Interviewer: The target is a pyridoxamine 5'-phosphate oxidase family protein from Actinomycetota: MTVQTWLVDLSGDECARLLEAAVVGRLGVVIQGRPEIFPVSHVYDAESGSVAFPTGGHTKIHAALEWPWVAYEIDGLDESAETAWSVQVVGRAEEITDLELIERLSRLRAERVRWISGESVRWLRIVAVKVSGRRIQAVSPE

The starting binder is: SRDALFRLLAIIHFEDFQDFYDEAGGGDKEVVYAAKRASYEAALRSYGADDDRVERYLEVLDDLYNQ

Computed backbone of the complex, before any changes:
């Protein structure tokens, strides 16, 4: 019996809800022609619709600002429903320098991620060009 | 099964690569693919895939990329 699949685009609202609910994702960057993946704990700023995260002073991740195209991705599996999903934000990374914004984002992060030290001093955000989500499900033919 | 889900996730990550490549201004296709390939590997490991499964499903992703 052949397993068939359904690939469904998620709505923008569903993508936003998933981004808001998640706290950790994978940031894909290109640094000096080399791909790098950074697990980050992000904050979804509902006011701007932006994904933002502290860098922890890691100078390597800030090198991505030279070619700032990034892909930020969250995903999930549901074994009982035999579904997989992901949301990807493609855009340009930029450093946040607005201190009032940094204070607000830091407060939101403290409420969601309590295990991370508060020593970070720099923040990046992704100015989204495309936000897309997909869900795929295996369906047995009947 | 978890293997079926890993295969489905490969399809999604291939679509994610295409979106990233299409939107990344002037990006090298091989470099952009390598980034998404690394992201897929990290996802597999986060779900507990061992080295054999990681290798197997990276090959699935590579097959999609090379078609």
């Amino acid at each position: 019996m052949t397993v068939q699949t359904w690939l469904v685009d998620l709505s923008g609202d569903e993508c936003a809800r998933l981004l808001e609910a998640a706290v950790v994702g994978r940031l894909g960057v290109v640094i000096q022609g080399r791909p790098e993946i950074f697990p980050v704990s992000h904050v979804y700023d509902a006011e701007s619709g932006s994904v933002a995260f502290p860098t922890g002073g890691h100078t390597k991740i800030h090198a991505a600002l030279e070619w700032p195209w990034v892909a930020y991705e969250i995903d999930g599996l549901d074994e009982s429903a035999e579904t997989a999903w992901s949301v990807q934000v493609v855009g340009r990374a930029e450093e946040i320098t607005d201190l009032e914004l940094i204070e607000r984002l830091s407060r939101l992060r403290a409420e969601r991620v309590r295990w991370i030290s508060g020593e970070s001093v720099r923040w990046l955000r992704i100015v989204a060009v495309k936000v897309s989500g997909r869900r795929i499900q295996a369906v047995s033919p009947e | 099964s978890r293997d079926a889900l890993f295969r489905l996730l490969a399809i999604i990550h291939f679509e994610d690569f295409q979106d990233f490549y299409d939107e990344a201004g002037g990006g090298d296709k091989e470099v952009v693919y390598a980034a998404k390939r690394a992201s897929y590997e990290a996802a597999l490991r986060s779900y507990g895939a061992d080295d054999d499964r990681v290798e197997r499903y990276l090959e699935v992703l590579d097959d999609l990329y090379n078609q």

Designer: All structures and binding effects here come from a computer model, not from measurement.

Interviewer: The first mutation is L8→R. The binder's leucine rests against the target's T5, I136, Q137 and A138. What happens?

Designer: Predicted binding is improved, and this becomes the template. Arginine keeps only T5 and I136, but the binder's K36 gains a salt bridge to the target's E73, and its I12 reaches the target's R134. The benefit may come from these adjustments elsewhere.

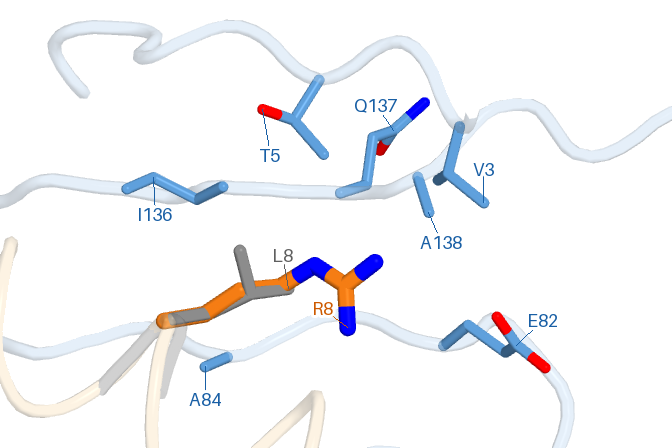
L8→R near the target's T5, I136, Q137 and A138, with the old side chain gray, the new one orange and target residues blue. In every panel, a dashed line is a polar contact in that particular model; the text follows the consensus of the predictions, so the two can differ.

Interviewer: Next come G27→A, V31→Y and S39→P. On the target, the glycine grazes W67, the valine touches V30, G33 and P35, and the serine hydrogen-bonds to R26 and E73.

Designer: The predicted effect is strongly negative, with no reliable placement of the binder. Proline could disrupt the second helix and tyrosine could crowd the target, but their effects can't be separated.

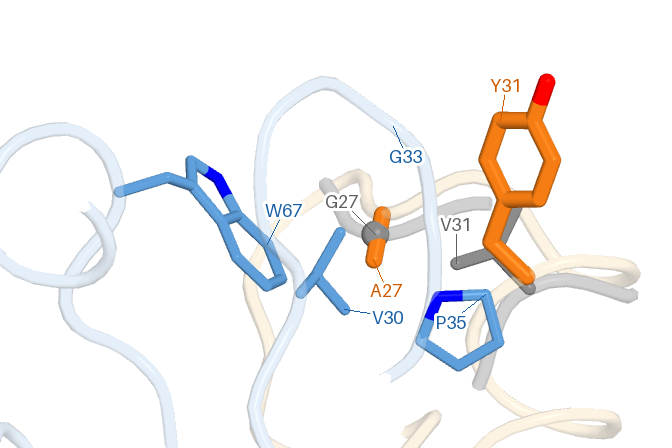
V31→Y and G27→A with the target's V30, G33, P35 and W67.

Interviewer: What about E15→D, E23→K and G25→E? The binder's E15 forms a salt bridge with the target's R134, E23 lies against the target's V90 and V129, and G25 brushes its W67 and W69.

Designer: Predicted binding is greatly reduced, and the model finds no convincing complex. A shortened acid, a reversed charge and the loss of a flexible loop glycine are all possible causes.

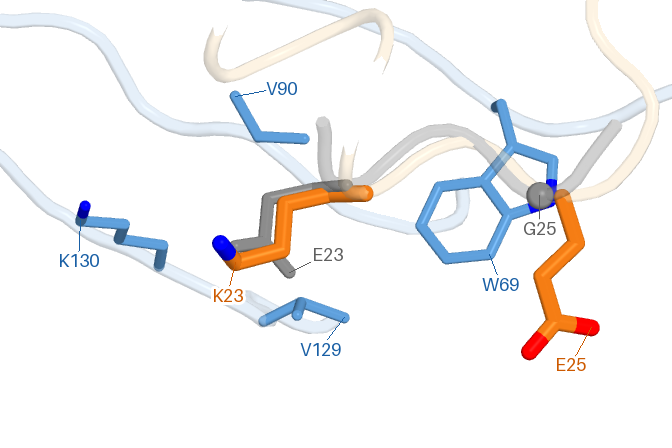
E23→K and G25→E with the target's W69, V90, V129 and K130.

Interviewer: And E23→M alone, replacing the glutamate beside those two target valines?

Designer: It is far inferior by the score, and the binder's position is uncertain. Methionine might seem suited to valines, but perhaps this site, near the target's K130, needs a polar tip.

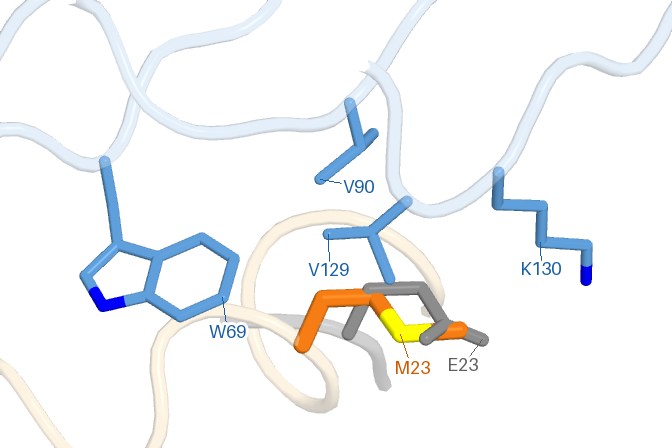
E23→M with the target's W69, V90, V129 and K130.

Interviewer: The next round is A42→S, in the second helix, where alanine scarcely reaches the target's R26.

Designer: It is predicted to improve binding and is carried forward. The binder's S42 and S46 now hydrogen-bond to R26, while its S39 lets go of that arginine and its K36 loses the salt bridge. A small hydroxyl probably suits the arginine better than a methyl does.

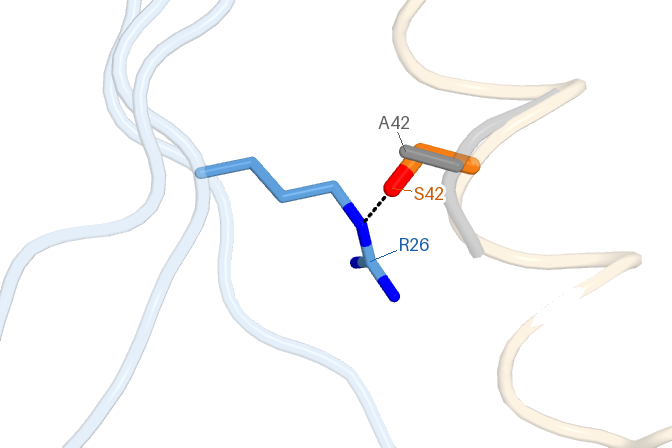
A42→S beside the target's R26.

Interviewer: Then S42→D, replacing the serine that bonds to the target's R26?

Designer: The predicted effect is large and negative. Aspartate does form a salt bridge with R26, but the binder's first helix loses contacts with the target's E82, I136 and L7. The charge pair may come at the expense of the overall fit.

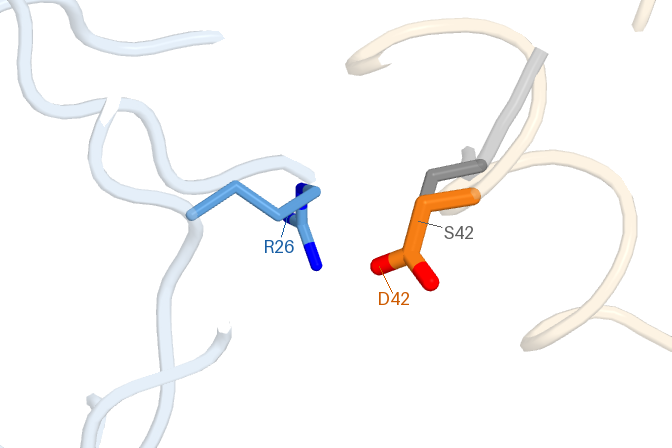
S42→D beside the target's R26.

Interviewer: How does K36→N fare? The lysine hydrogen-bonds to the target's Q88.

Designer: It is predicted to impair binding severely. Asparagine only grazes the target's I37, and the binder shifts. Lysine's reach and charge probably help position the second helix.

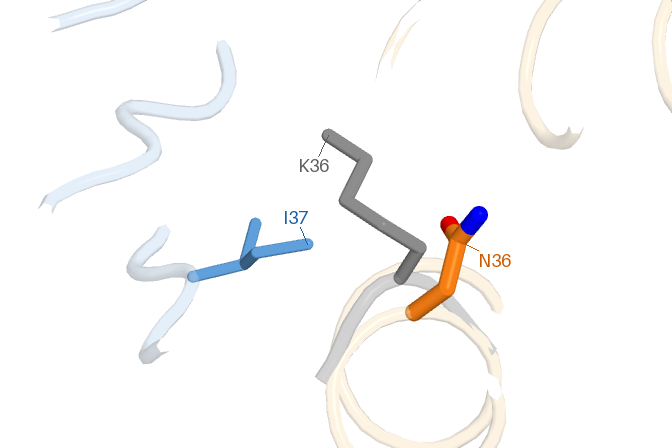
K36→N near the target's I37, with the old binder laid onto the new pose.

Interviewer: Now A24→Y, in the loop, where alanine sits against the target's W67 and W69.

Designer: Predicted binding drops sharply. Tyrosine touches both tryptophans and adds a hydrogen bond to W67, yet contacts rearrange along the first helix. Its bulk may change how the binder sits.

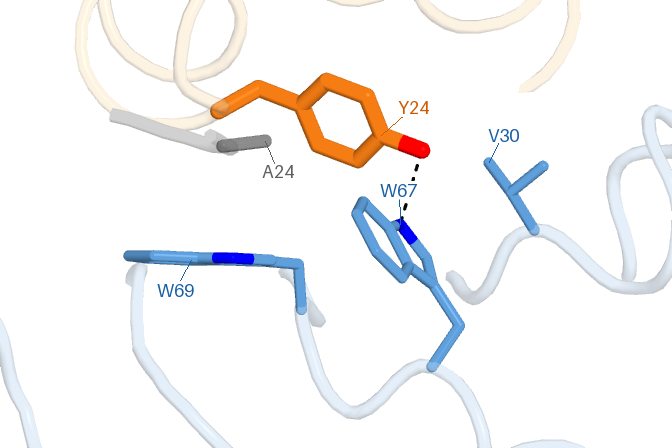
A24→Y with the target's V30, W67 and W69.

Interviewer: What of D16→N? This first-helix aspartate hydrogen-bonds to the target's S86 and Q88, forms a salt bridge with its R134, and lies near its E73.

Designer: The variant is superior by the score and becomes the template. Asparagine keeps the S86 and Q88 bonds and holds R134 through a hydrogen bond. The neutral amide likely relieves repulsion from E73 while preserving the network.

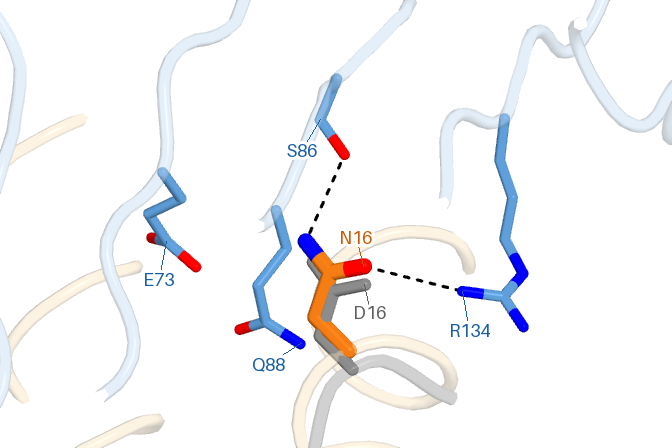
D16→N among the target's E73, S86, Q88 and R134.

Interviewer: Take I11→T, V31→P and Y47→I together. The isoleucine touches the target's I136 and the valine its V30, while the tyrosine hydrogen-bonds to its D75 and G76 and leans on its L77.

Designer: Predicted binding is much reduced, with no dependable pose. Isoleucine cannot make tyrosine's side-chain hydrogen bonds, threonine is less hydrophobic, and proline may strain the helix. Any of these could matter.

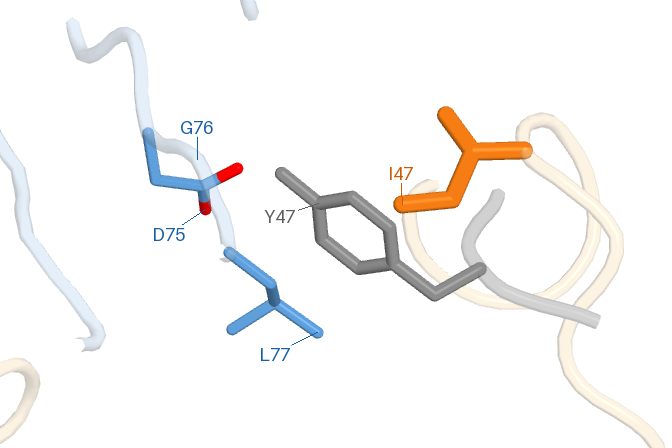
Y47→I by the target's D75, G76 and L77, with the variant laid onto the earlier design's pose.

Interviewer: What does E23→N do? The glutamate currently contacts the target's V90 and K130.

Designer: Predicted binding is essentially unchanged, so the template stays. Asparagine touches the target's V129 and K130. Given the methionine result, polarity may matter more here than negative charge.

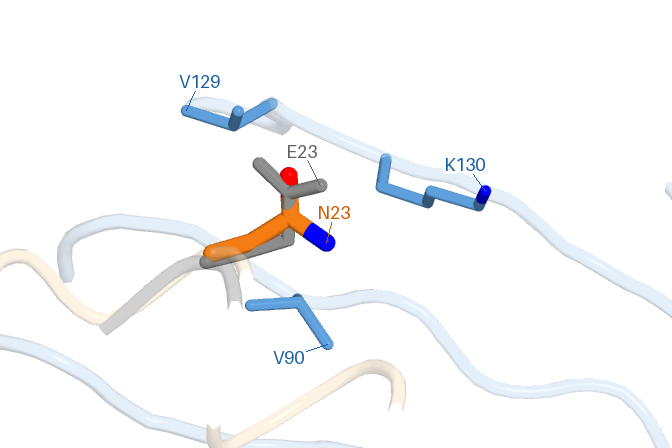
E23→N with the target's V90, V129 and K130.

Interviewer: And V31→A, where valine meets the target's V30?

Designer: The predicted effect is negative. Alanine still touches V30, but the binder's R8 and L9 lose contacts farther away. The smaller side chain may support this end less well, though the contacts don't settle it.

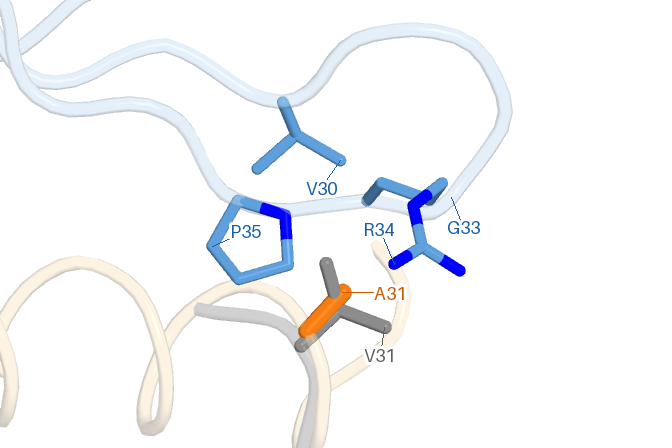
V31→A with the target's V30, G33, R34 and P35.

Interviewer: Consider L9→S, F20→D and S42→I. On the target, the leucine contacts D75 and L77, the phenylalanine covers W69, V70, A71 and V90, and the serine now only skims R26.

Designer: The combination is far inferior by the score and yields no trustworthy complex. Putting a charge on that hydrophobic patch is a plausible cause, but no round isolates it.

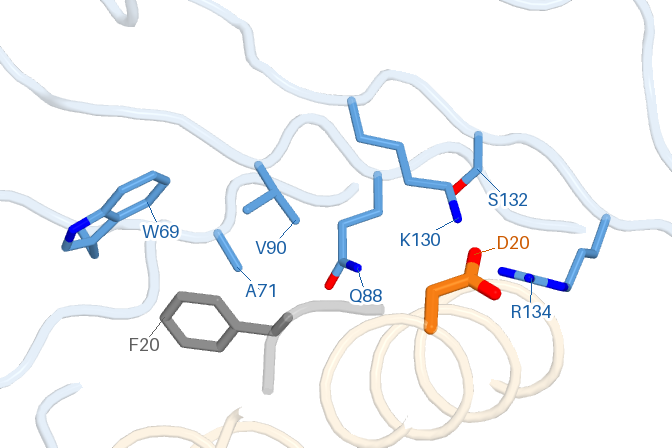
F20→D near the target's W69, A71, Q88 and V90, with the variant laid onto the earlier design's pose.

Interviewer: How about E15→L, E23→N and A35→V? The binder's E15 touches the target's L7 and pairs with its R134. E23 meets the target's V90 and K130, and A35 its P35.

Designer: The predicted effect is positive, and all three enter the template. Leucine lies against L7 and R134 without the salt bridge, asparagine touches the target's V129 and K130, and valine reaches its G28 as well as P35. Since E23→N alone was neutral, added hydrophobic packing probably helps, though neither the leucine nor the valine can be credited individually.

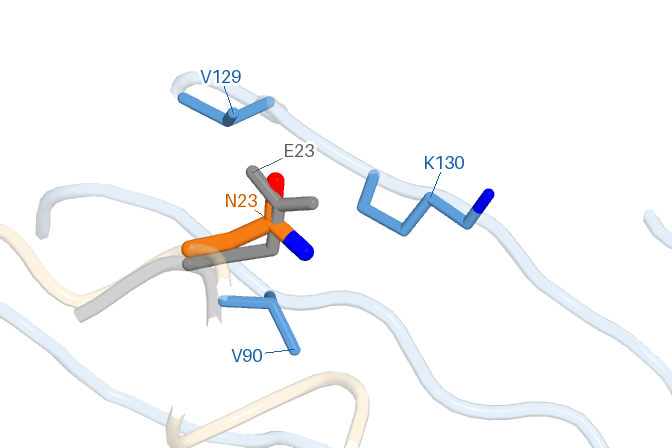
E23→N with the target's V90, V129 and K130.

Interviewer: What about F6→L? The phenylalanine rests on the target's L77.

Designer: Predicted binding stays about level, and the template is retained. Leucine hardly reaches L77, but the binder's R2 now contacts it, which may compensate.

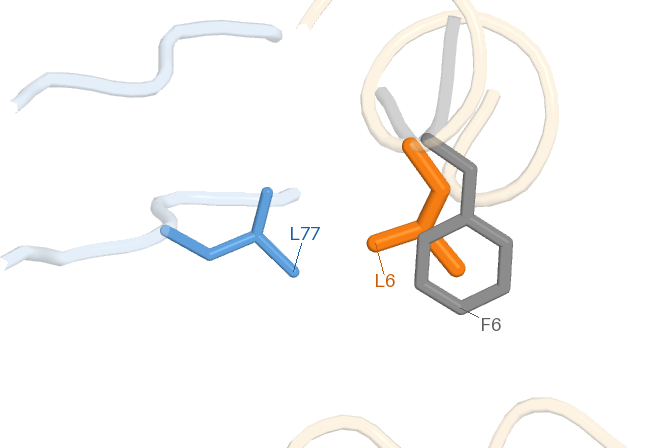
F6→L beside the target's L77.

Interviewer: Next are R2→K, F20→P and S39→D. The arginine pairs with the target's E79, the phenylalanine covers the patch around its W69 and V90, and the serine hydrogen-bonds to its E73.

Designer: They are predicted to impair binding greatly, leaving no credible pose. Proline removes the ring and may bend the helix, while aspartate could repel E73. Their individual contributions are unknown.

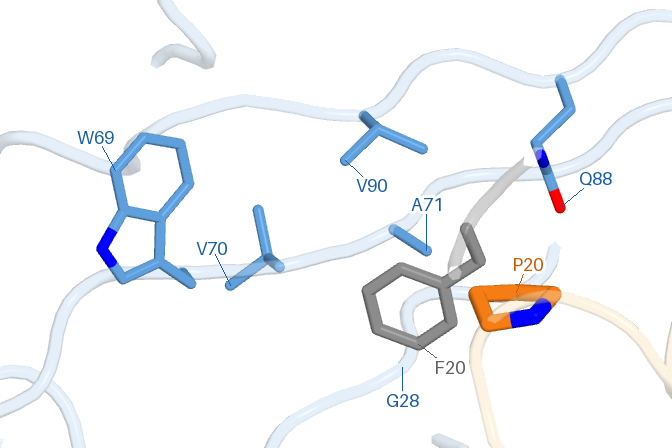
F20→P with the target's W69, V70, A71 and V90.

Interviewer: Which design comes out best overall?

Designer: The one carrying L8→R, E15→L, D16→N, E23→N, A35→V and A42→S. Its predicted binding is far better than the starting binder's, and its interface is modelled with confidence: SRDALFRRLAIIHFLNFQDFYDNAGGGDKEVVYAVKRASYESALRSYGADDDRVERYLEVLDDLYNQ

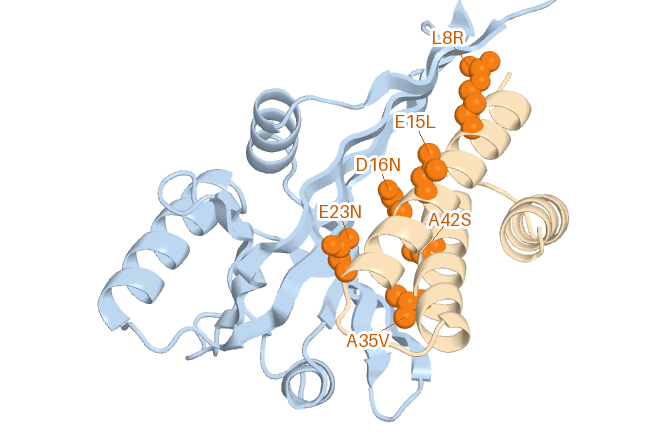
The final complex, with the target pale blue, the binder pale orange and side chains that differ from the start as orange spheres.

Interviewer: What does this target want from a binder?

Designer: The predictions favor two helices lying across its strands, with hydrophobic contacts around a polar center. The binder's F20 covers the target's W69 and V90, its I11 and I12 meet the target's I136, and its L5, L9 and Y47 surround the target's L77, although none of these is varied alone. At the center, a neutral amide at binder position 16 bonds to the target's E73, S86, Q88 and R134, alongside the long, positive K36.

Elsewhere on the binder, the predictions favor arginine at 8, a polar residue at 23, alanine at 24, valine at 31 and serine at 42, plus leucine at 15 and valine at 35 as a pair. They argue against acids at 16 or 42, methionine at 23, a bulky ring at 24 and shortening 31 or 36. Every combination containing a helix proline also scores poorly. An added salt bridge or hydrogen bond appears worthwhile only when the rest of the binder still fits.